# Mutating a nanobody against a CcdB family protein

The target was a CcdB family protein from an unclassified Mesorhizobium: MARFDVYQGDGPNLLLLDIQHDTFDYLDTRLVVPLMPVKGSPPAVQRLYPVFEIGGRRMLMATPLMSAVSARQLKKPISSLSGHRDEIISAIDFLQQGH

The starting binder was a nanobody: EVQLVESGGGLVQAGDSLRLSCTASGRTLSTHTTAWFRQAPGKEREFVSVIFAPFDFEDYADSVRGRFSISADSAKNTVYLQMNSLKPEDTAVYYCAVGRNFVAIYLGGPGSDDHWGQGTQVTVSS

Co-folded model of the target and the binder:
């Protein structure tokens, strides 16, 4: 597993984005953010809720819903958002710092 | 303190439909994650469906996809589970749960601030 790997959730509409730094791969938990299908217009605070295209679908990063999960619940990744590192980090910083 | 009341369970035949309701008091469901779980005799509790209205998000376990649908009525502070084309393997006690940790509810269980109903029995005879 690597930071910014994307995992399939238990149903077709949820993906999980791994945002934990690789230095901490030894921990039994991973810090993840849900990725959800965009329906209609994206939320007004776009920096907090970036949208990525994954598998032909527009997926919203629900940054405030980040949570720790057991690493064993994360199977094989289906893709990676490592190419979007700066936008992902900006969203997390915005949540944590307010600017 | 949240109190959750499930209703709508019963005994039906295979192919029938039922609609379960989960009504909350003391807290608004429209800003929380609400999920349905079920537990058959001798089996572990399993995820059925989830709704998170702020993002128009809903999802389903593979075993019920295409047959069940989840919805919310914010005016009644109620979440529904419409169960169509019922099968004997859908027989279980159905629980609703509400919580603030979306990922924890979705991935199989309540966190420390989650609330559960007492359950409603659904029995599907062949």
């Amino acid at each position: 597993m690597a930071r910014f790997d994307v995992y399939q959730g238990d149903g077709p509409n949820l993906l999980l984005l791994d945002i934990q730094h690789d230095t901490f791969d030894y921990l039994d938990t991973r810090l993840v953010v849900p990725l959800m299908p965009v329906k209609g217009s994206p939320p007004a605070v776009q920096r907090l809720y970036p949208v990525f295209e994954i598998g032909g679908r527009r997926m919203l990063m629900a940054t405030p819903l980040m949570s720790a999960v057991s690493a064993r619940q994360l199977k094989k990744p289906i893709s990676s958002l490592s190419g979007h590192r700066d936008e992902i980090i900006s969203a997390i910083d915005f949540l944590q710092q307010g600017h | 303190e949240v109190q959750l009341v499930e209703s709508g369970g019963g005994l039906v035949q295979a192919g029938d439909s039922l609609r379960l309701s989960c009504t909350a008091s003391g807290r608004t469901l429209s800003t929380h994650t609400t999920a349905w779980f079920r537990q058959a005799p001798g089996k572990e509790r399993e995820f059925v469906s989830v709704i998170f209205a702020p993002f128009d998000f809903e999802d389903y376990a593979d075993s019920v996809r295409g047959r069940f649908s989840i919805s919310a009525d914010s005016a009644k502070n109620t979440v529904y589970l419409q169960m169509n084309s019922l099968k004997p393997e859908d027989t279980a006690v159905y629980y609703c749960a509400v919580g603030r940790n979306f990922v924890a509810i979705y991935l199989g269980g309540p966190g420390s601030d989650d609330h559960w109903g007492q359950g409603t029995q659904v029995t599907v005879s062949s």

The site centered on a hydrophobic patch of target Leu14, Pro34, Met36 and Leu65, bordered by the Gly9 to Asn13 loop and by Tyr49, Ser67 and Gln73. The nanobody covered it mainly with CDR2 and CDR3. Numbering is sequential along each chain and follows no antibody scheme.

All structures and effects on binding described here were computed, not measured in a laboratory. Each mutant was made from the best design so far, called the template.

## 1. Phe102 to Trp, Tyr106 to Trp

In CDR3, Phe102 covered the hydrophobic patch, while Tyr106 touched target Gly9 and Leu14 and hydrogen-bonded to the Gly11 backbone. The predicted interface was worse than the template's. No reliable pose emerged; perhaps one or both indoles were too bulky.

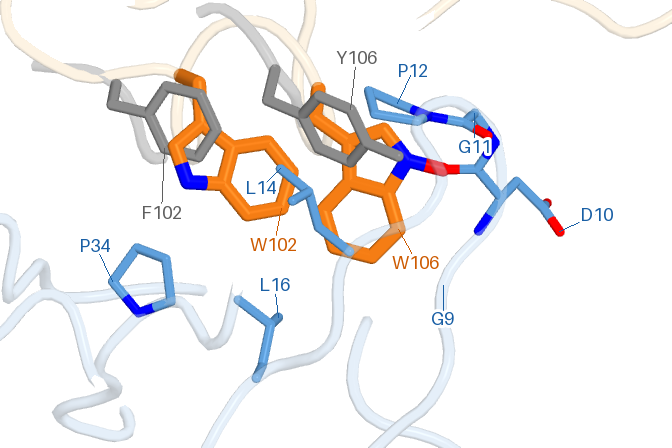
Phe102 to Trp and Tyr106 to Trp near target Gly11, Leu14 and Pro34, with old side chains gray, new ones orange and target residues blue. Throughout, dashed lines are the polar contacts of just the one model drawn; a bond that most other predictions lack is treated as absent in the text.

## 2. Phe52 to Trp, Leu107 to Glu

Phe52 in CDR2 rested on target Leu65; Leu107 in CDR3 met target Val69 and Gln73, its backbone hydrogen-bonding to the latter. The modelled hold loosened. The binder's placement was uncertain, and either extra bulk or a charge beside valine could have been responsible.

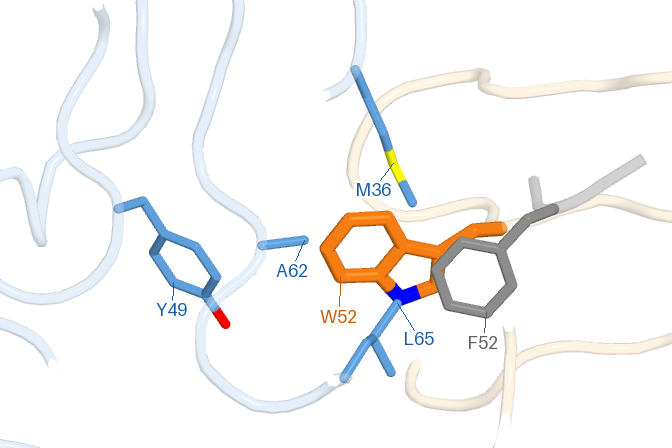
Phe52 to Trp near target Met36, Tyr49 and Leu65.

## 3. Asn101 to Tyr

Asn101 in CDR3 hydrogen-bonded to target Ser67. Introducing tyrosine lowered the predicted affinity. The complex was poorly defined, but a long aromatic side chain plausibly could not replace that short polar link.

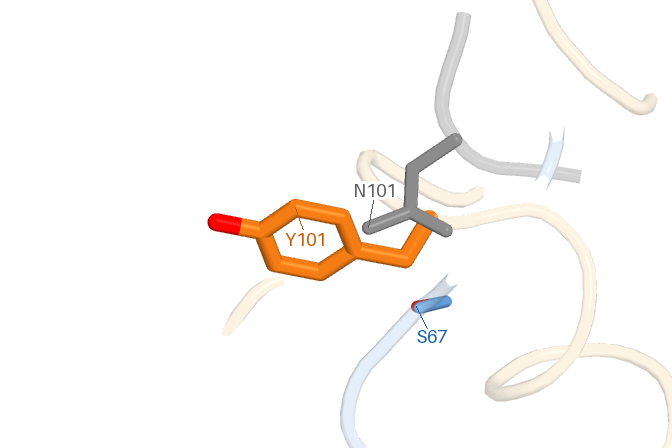
Asn101 to Tyr beside target Ser67.

## 4. Phe55 to Val, Phe57 to Gly

In CDR2, Phe55 lay against target Met36, Tyr49, Leu60, Ala62 and Leu65, and Phe57 against target Asn13, Leu14, Met36 and Pro37. The mutant showed reduced binding in the prediction. It could not be placed reliably, probably because removing both rings sacrificed much nonpolar surface.

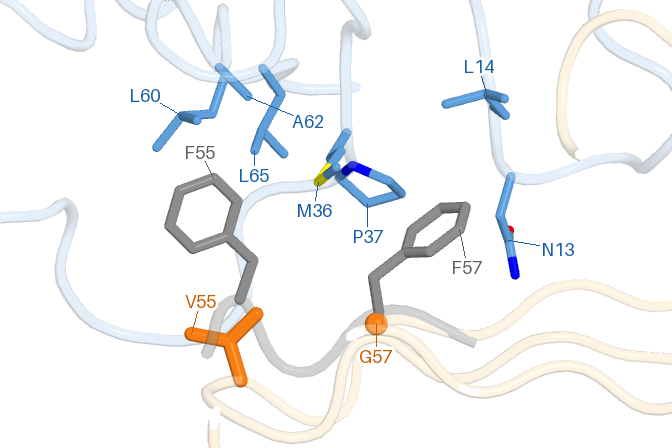
Phe55 to Val and Phe57 to Gly, laid onto the template's pose, near target Leu14, Met36 and Leu65.

## 5. Tyr106 to Phe

This mutation removed the hydroxyl from Tyr106, which hydrogen-bonded to the target's Gly11 backbone. The computed interface was poorer. Phenylalanine touched target Gly11 and Leu14, and binder Phe47 reached target Pro12, but the bond was gone, suggesting that the hydroxyl mattered.

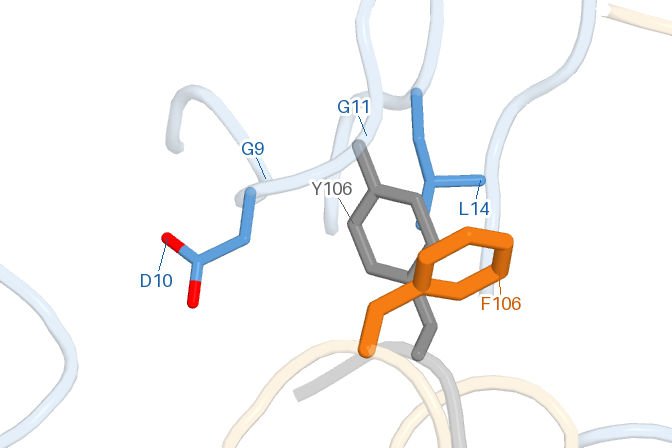
Tyr106 to Phe near target Gly11 and Leu14.

## 6. Val103 to Phe, Tyr106 to Asn

Val103 in CDR3 sat on target Pro34 and Ser67, and Tyr106 on the target's Gly9 loop. The predicted grip weakened. The pose shifted: Phe103 took up target Pro34, Met36 and Leu65, while Asn106 only grazed target Asp10 and Gln73. Binder Ile105 gained target Leu16 and Val69, but Phe102 left target Leu14 and Pro34, and Asn101 lost its hydrogen bond. The new ring may have displaced its neighbor.

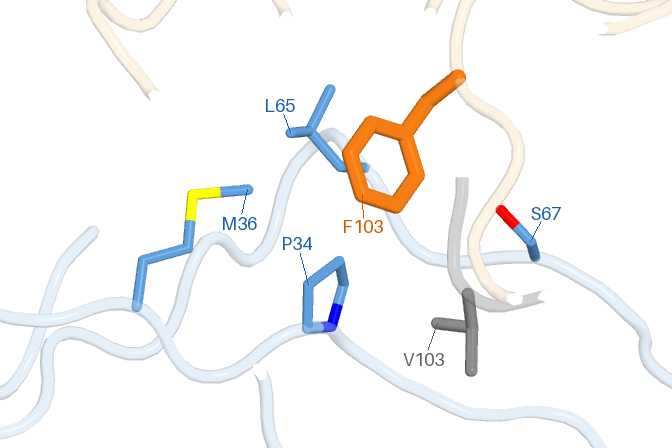
Val103 to Phe, with the old binder laid onto the new pose, near target Pro34, Met36 and Leu65.

## 7. Phe52 to Leu, Asp56 to Tyr

In CDR2, Phe52 contacted target Leu65, and Asp56 brushed target Lys39. Together the mutations lowered the expected affinity. Without a dependable pose, the cause remained unclear.

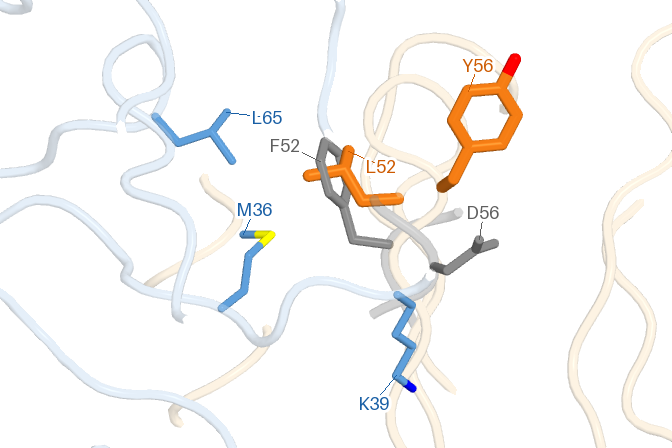
Phe52 to Leu and Asp56 to Tyr near target Met36, Lys39 and Leu65.

## 8. Phe55 to Tyr

Phe55 occupied a largely nonpolar surface that included target Tyr49. The mutant showed improved predicted binding and became the template. Tyr55 gave up target Leu60 but kept the other contacts and hydrogen-bonded to Tyr49. The hydroxyl apparently found a polar partner at little cost to packing.

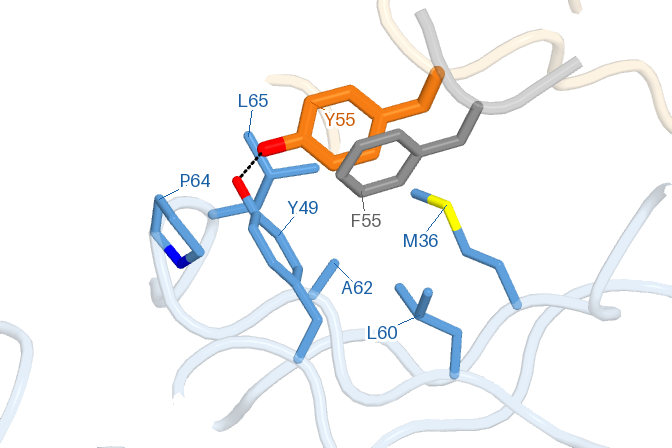
Phe55 to Tyr near target Met36, Tyr49 and Leu65.

## 9. Leu107 to Ser

Leu107 now nestled against target Leu16, Val69 and Gln73. The modelled interface fell below the template's. Serine merely skimmed target Asp10 and Gln73, and was probably too small and polar to cover this surface.

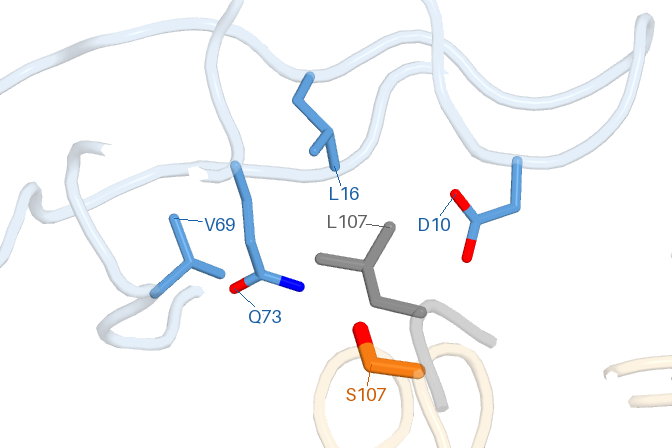
Leu107 to Ser near target Leu16, Val69 and Gln73.

## 10. Asn101 to Asp, Gly109 to Thr

In CDR3, Asn101 bonded to target Ser67, while Gly109 had no consistent contact. The predicted hold tightened greatly, and both mutations were carried forward. Asp101 kept the hydrogen bond, and Thr109 lightly touched target Gln73. These contacts hardly explained so large a gain, although replacing glycine may have stiffened the loop.

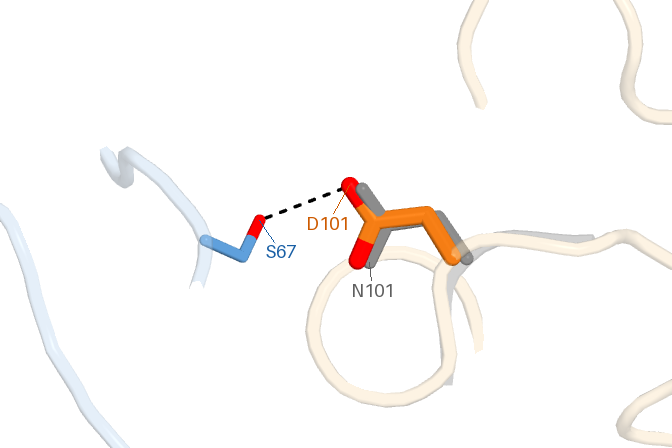
Asn101 to Asp beside target Ser67.

## 11. Tyr106 to Arg, Thr109 to Asn

Tyr106 now touched target Gly9, Asp10 and Leu14 and bonded to the Asp10 and Gly11 backbones; Thr109 grazed target Gln73. The mutations sharply lowered the computed affinity. Arg106 formed a salt bridge with target Asp10 but lost Gly9 and Gly11, and Asn109 hydrogen-bonded to target Gln73. Binder Glu58 also lost its backbone bond to target Asn13. New polar links seemingly could not repay a disturbed fit along the target loop.

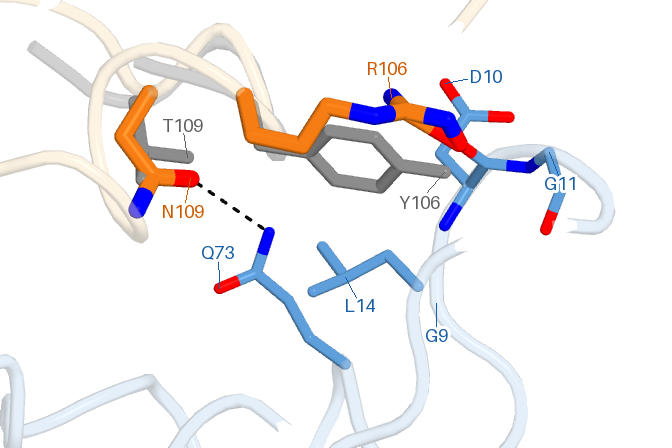
Tyr106 to Arg and Thr109 to Asn near target Asp10, Gly11 and Gln73.

## 12. Phe102 to Leu, Thr109 to Val

Phe102 spanned target Leu14, Pro34, Met36 and Leu65, while Thr109 lay near target Gln73. This mutant showed greatly reduced predicted binding. Leu102 retained only target Pro34, and Val109 still grazed target Gln73. Lost packing was a likely cause, though the threonine hydroxyl may also have counted.

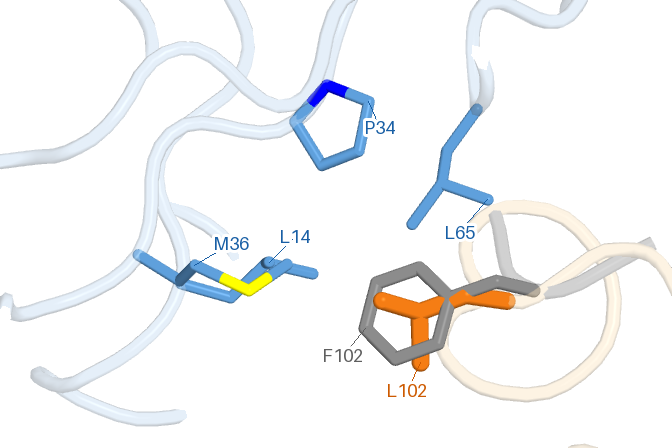
Phe102 to Leu near target Leu14, Pro34, Met36 and Leu65.

## 13. Ala53 to Leu, Ala104 to Leu

Neither Ala53 in CDR2 nor Ala104 in CDR3 touched the target consistently. The predicted interface was better, and this mutant became the template. Leu53 made no lasting contact, while Leu104 brushed target Ser67, Ala68 and Val69. Extra coverage or steadier loops might have helped, but neither mutation was tested alone.

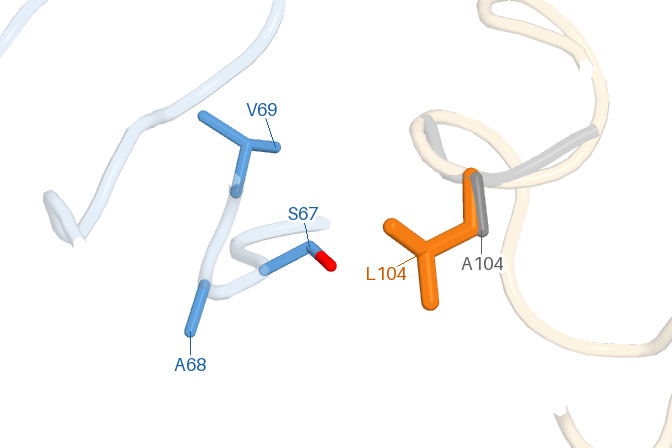
Ala104 to Leu near target Ser67, Ala68 and Val69.

## 14. Phe102 to Leu, Leu107 to Tyr

Phe102 filled the central patch, and Leu107 lay on target Leu16, Val69 and Gln73. The modelled hold loosened greatly. No trustworthy pose remained; lost central packing may have combined with crowding at position 107.

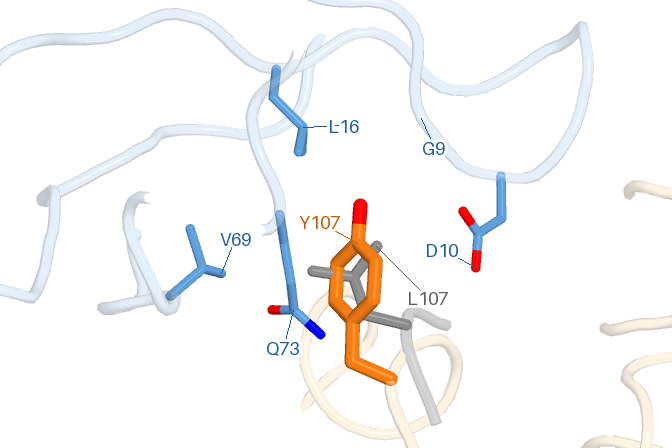
Leu107 to Tyr near target Leu16, Val69 and Gln73.

## 15. Phe102 to Leu, Gly111 to Ser

Unlike Phe102 on the central patch, Gly111 in CDR3 had no regular target partner. Introducing this pair lowered the expected affinity steeply. Leu102 only skimmed target Leu14, Met36 and Leu65, Ser111 found no partner, and binder Tyr106 lost its bond to target Asp10. Leucine again seemed unable to fill the ring's place.

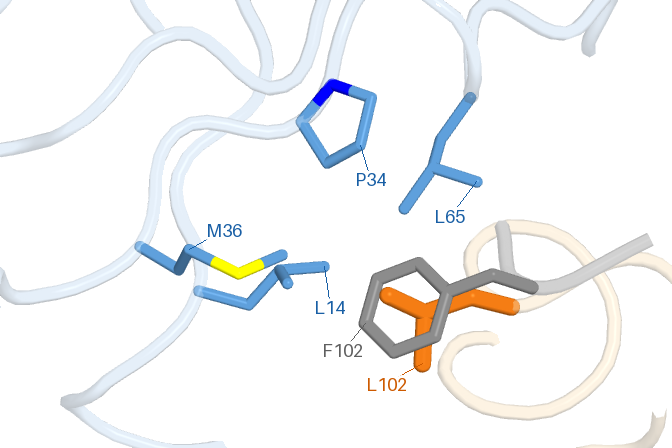
Phe102 to Leu among target Leu14, Pro34, Met36 and Leu65.

## 16. Phe102 to Leu, Asp114 to Thr

The same central mutation came with one at Asp114, a CDR3 residue without stable target contact. The mutant showed reduced computed binding. Leu102 held only target Pro34, and Thr114 gained nothing. Binder Asp59 traded packing on target Pro12 for a hydrogen bond to Asn13, and binder Tyr106 again lost its bond to target Asp10. The recurring decline implicated Leu102, although it never appeared alone.

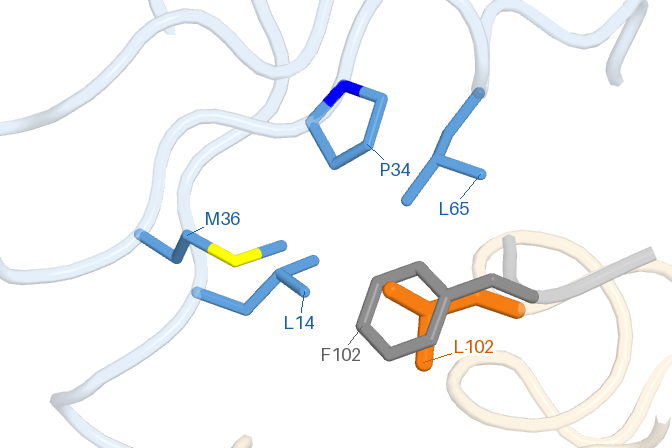
Phe102 to Leu beside target Leu14, Pro34, Met36 and Leu65.

## 17. Leu29 to Val, His32 to Asp

Both CDR1 residues lacked persistent target contacts. The predicted interface was about equal to that of the template, which was retained. The new side chains also stayed out of the interface, probably explaining the tolerance.

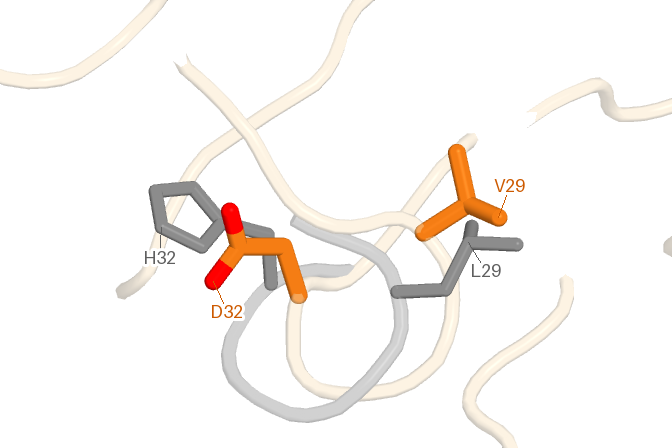
Leu29 to Val and His32 to Asp, with no target residue close enough to draw.

## 18. Phe57 to Ile

Phe57 leaned on target Asn13, Leu14 and Met36. With isoleucine, the modelled hold loosened. Ile57 reached only target Met36, binder Glu58 lost its backbone bond to target Asn13, and contacts around target Gly11 and Pro12 were reshuffled. The flat ring probably bridged loop and patch better than a branched chain could.

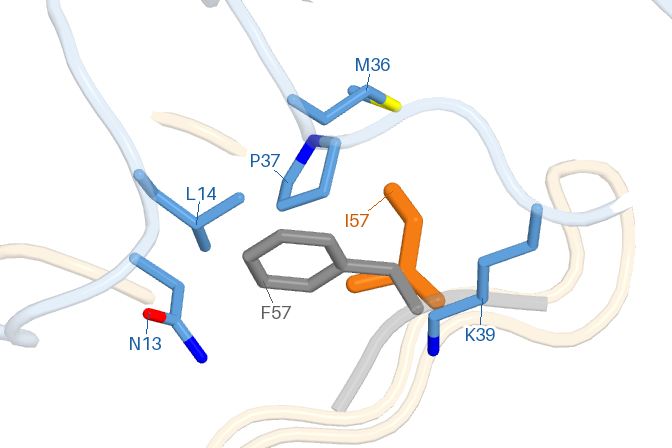
Phe57 to Ile near target Asn13, Leu14 and Met36.

## 19. Asp101 to Asn

Asp101 hydrogen-bonded to target Ser67. Restoring asparagine kept the predicted affinity about the same, and the template stood. The bond persisted, and binder Asp56 gained packing against target Lys39. The charge therefore seemed dispensable, pointing to Thr109 as the likelier source of the gain in mutant 10.

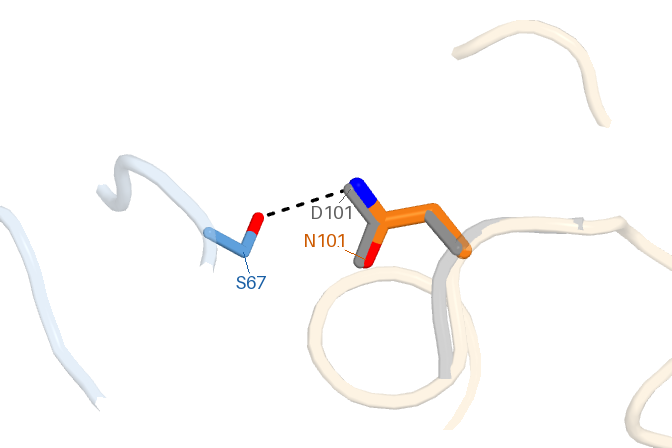
Asp101 to Asn beside target Ser67.

## The final design and what the target wants

The best design was mutant 13, which carried Leu53, Tyr55, Asp101, Leu104 and Thr109. Its interface was modelled with confidence, and it was predicted to bind far better than the starting nanobody.

Its sequence was: EVQLVESGGGLVQAGDSLRLSCTASGRTLSTHTTAWFRQAPGKEREFVSVIFLPYDFEDYADSVRGRFSISADSAKNTVYLQMNSLKPEDTAVYYCAVGRDFVLIYLGTPGSDDHWGQGTQVTVSS

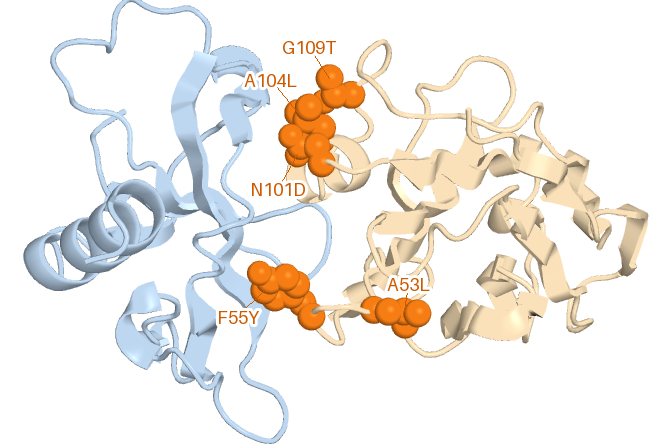
The final complex, with the target pale blue, the binder pale orange and side chains that differ from the start as orange spheres.

The predictions favored aromatic rings across the target's hydrophobic patch, with phenylalanine at binder positions 57 and 102. They also supported keeping Phe52 and Val103, though these were changed only in pairs. Tyrosine was preferred where a ring lay beside a polar partner: at 55 for target Tyr49, and at 106 for the target backbone at Asp10 and Gly11.

Around that core, they favored a short polar residue, Asp or Asn, at 101 for target Ser67, and leucine at 107 for target Leu16 and Val69. Thr109 and the pair Leu53 and Leu104 accompanied predicted gains despite little direct contact.

The changes to avoid, by these predictions, were shrinking the central rings, putting bulky aromatics at 101 or possibly 103, making 107 polar, and trading away Tyr106, even for a salt bridge.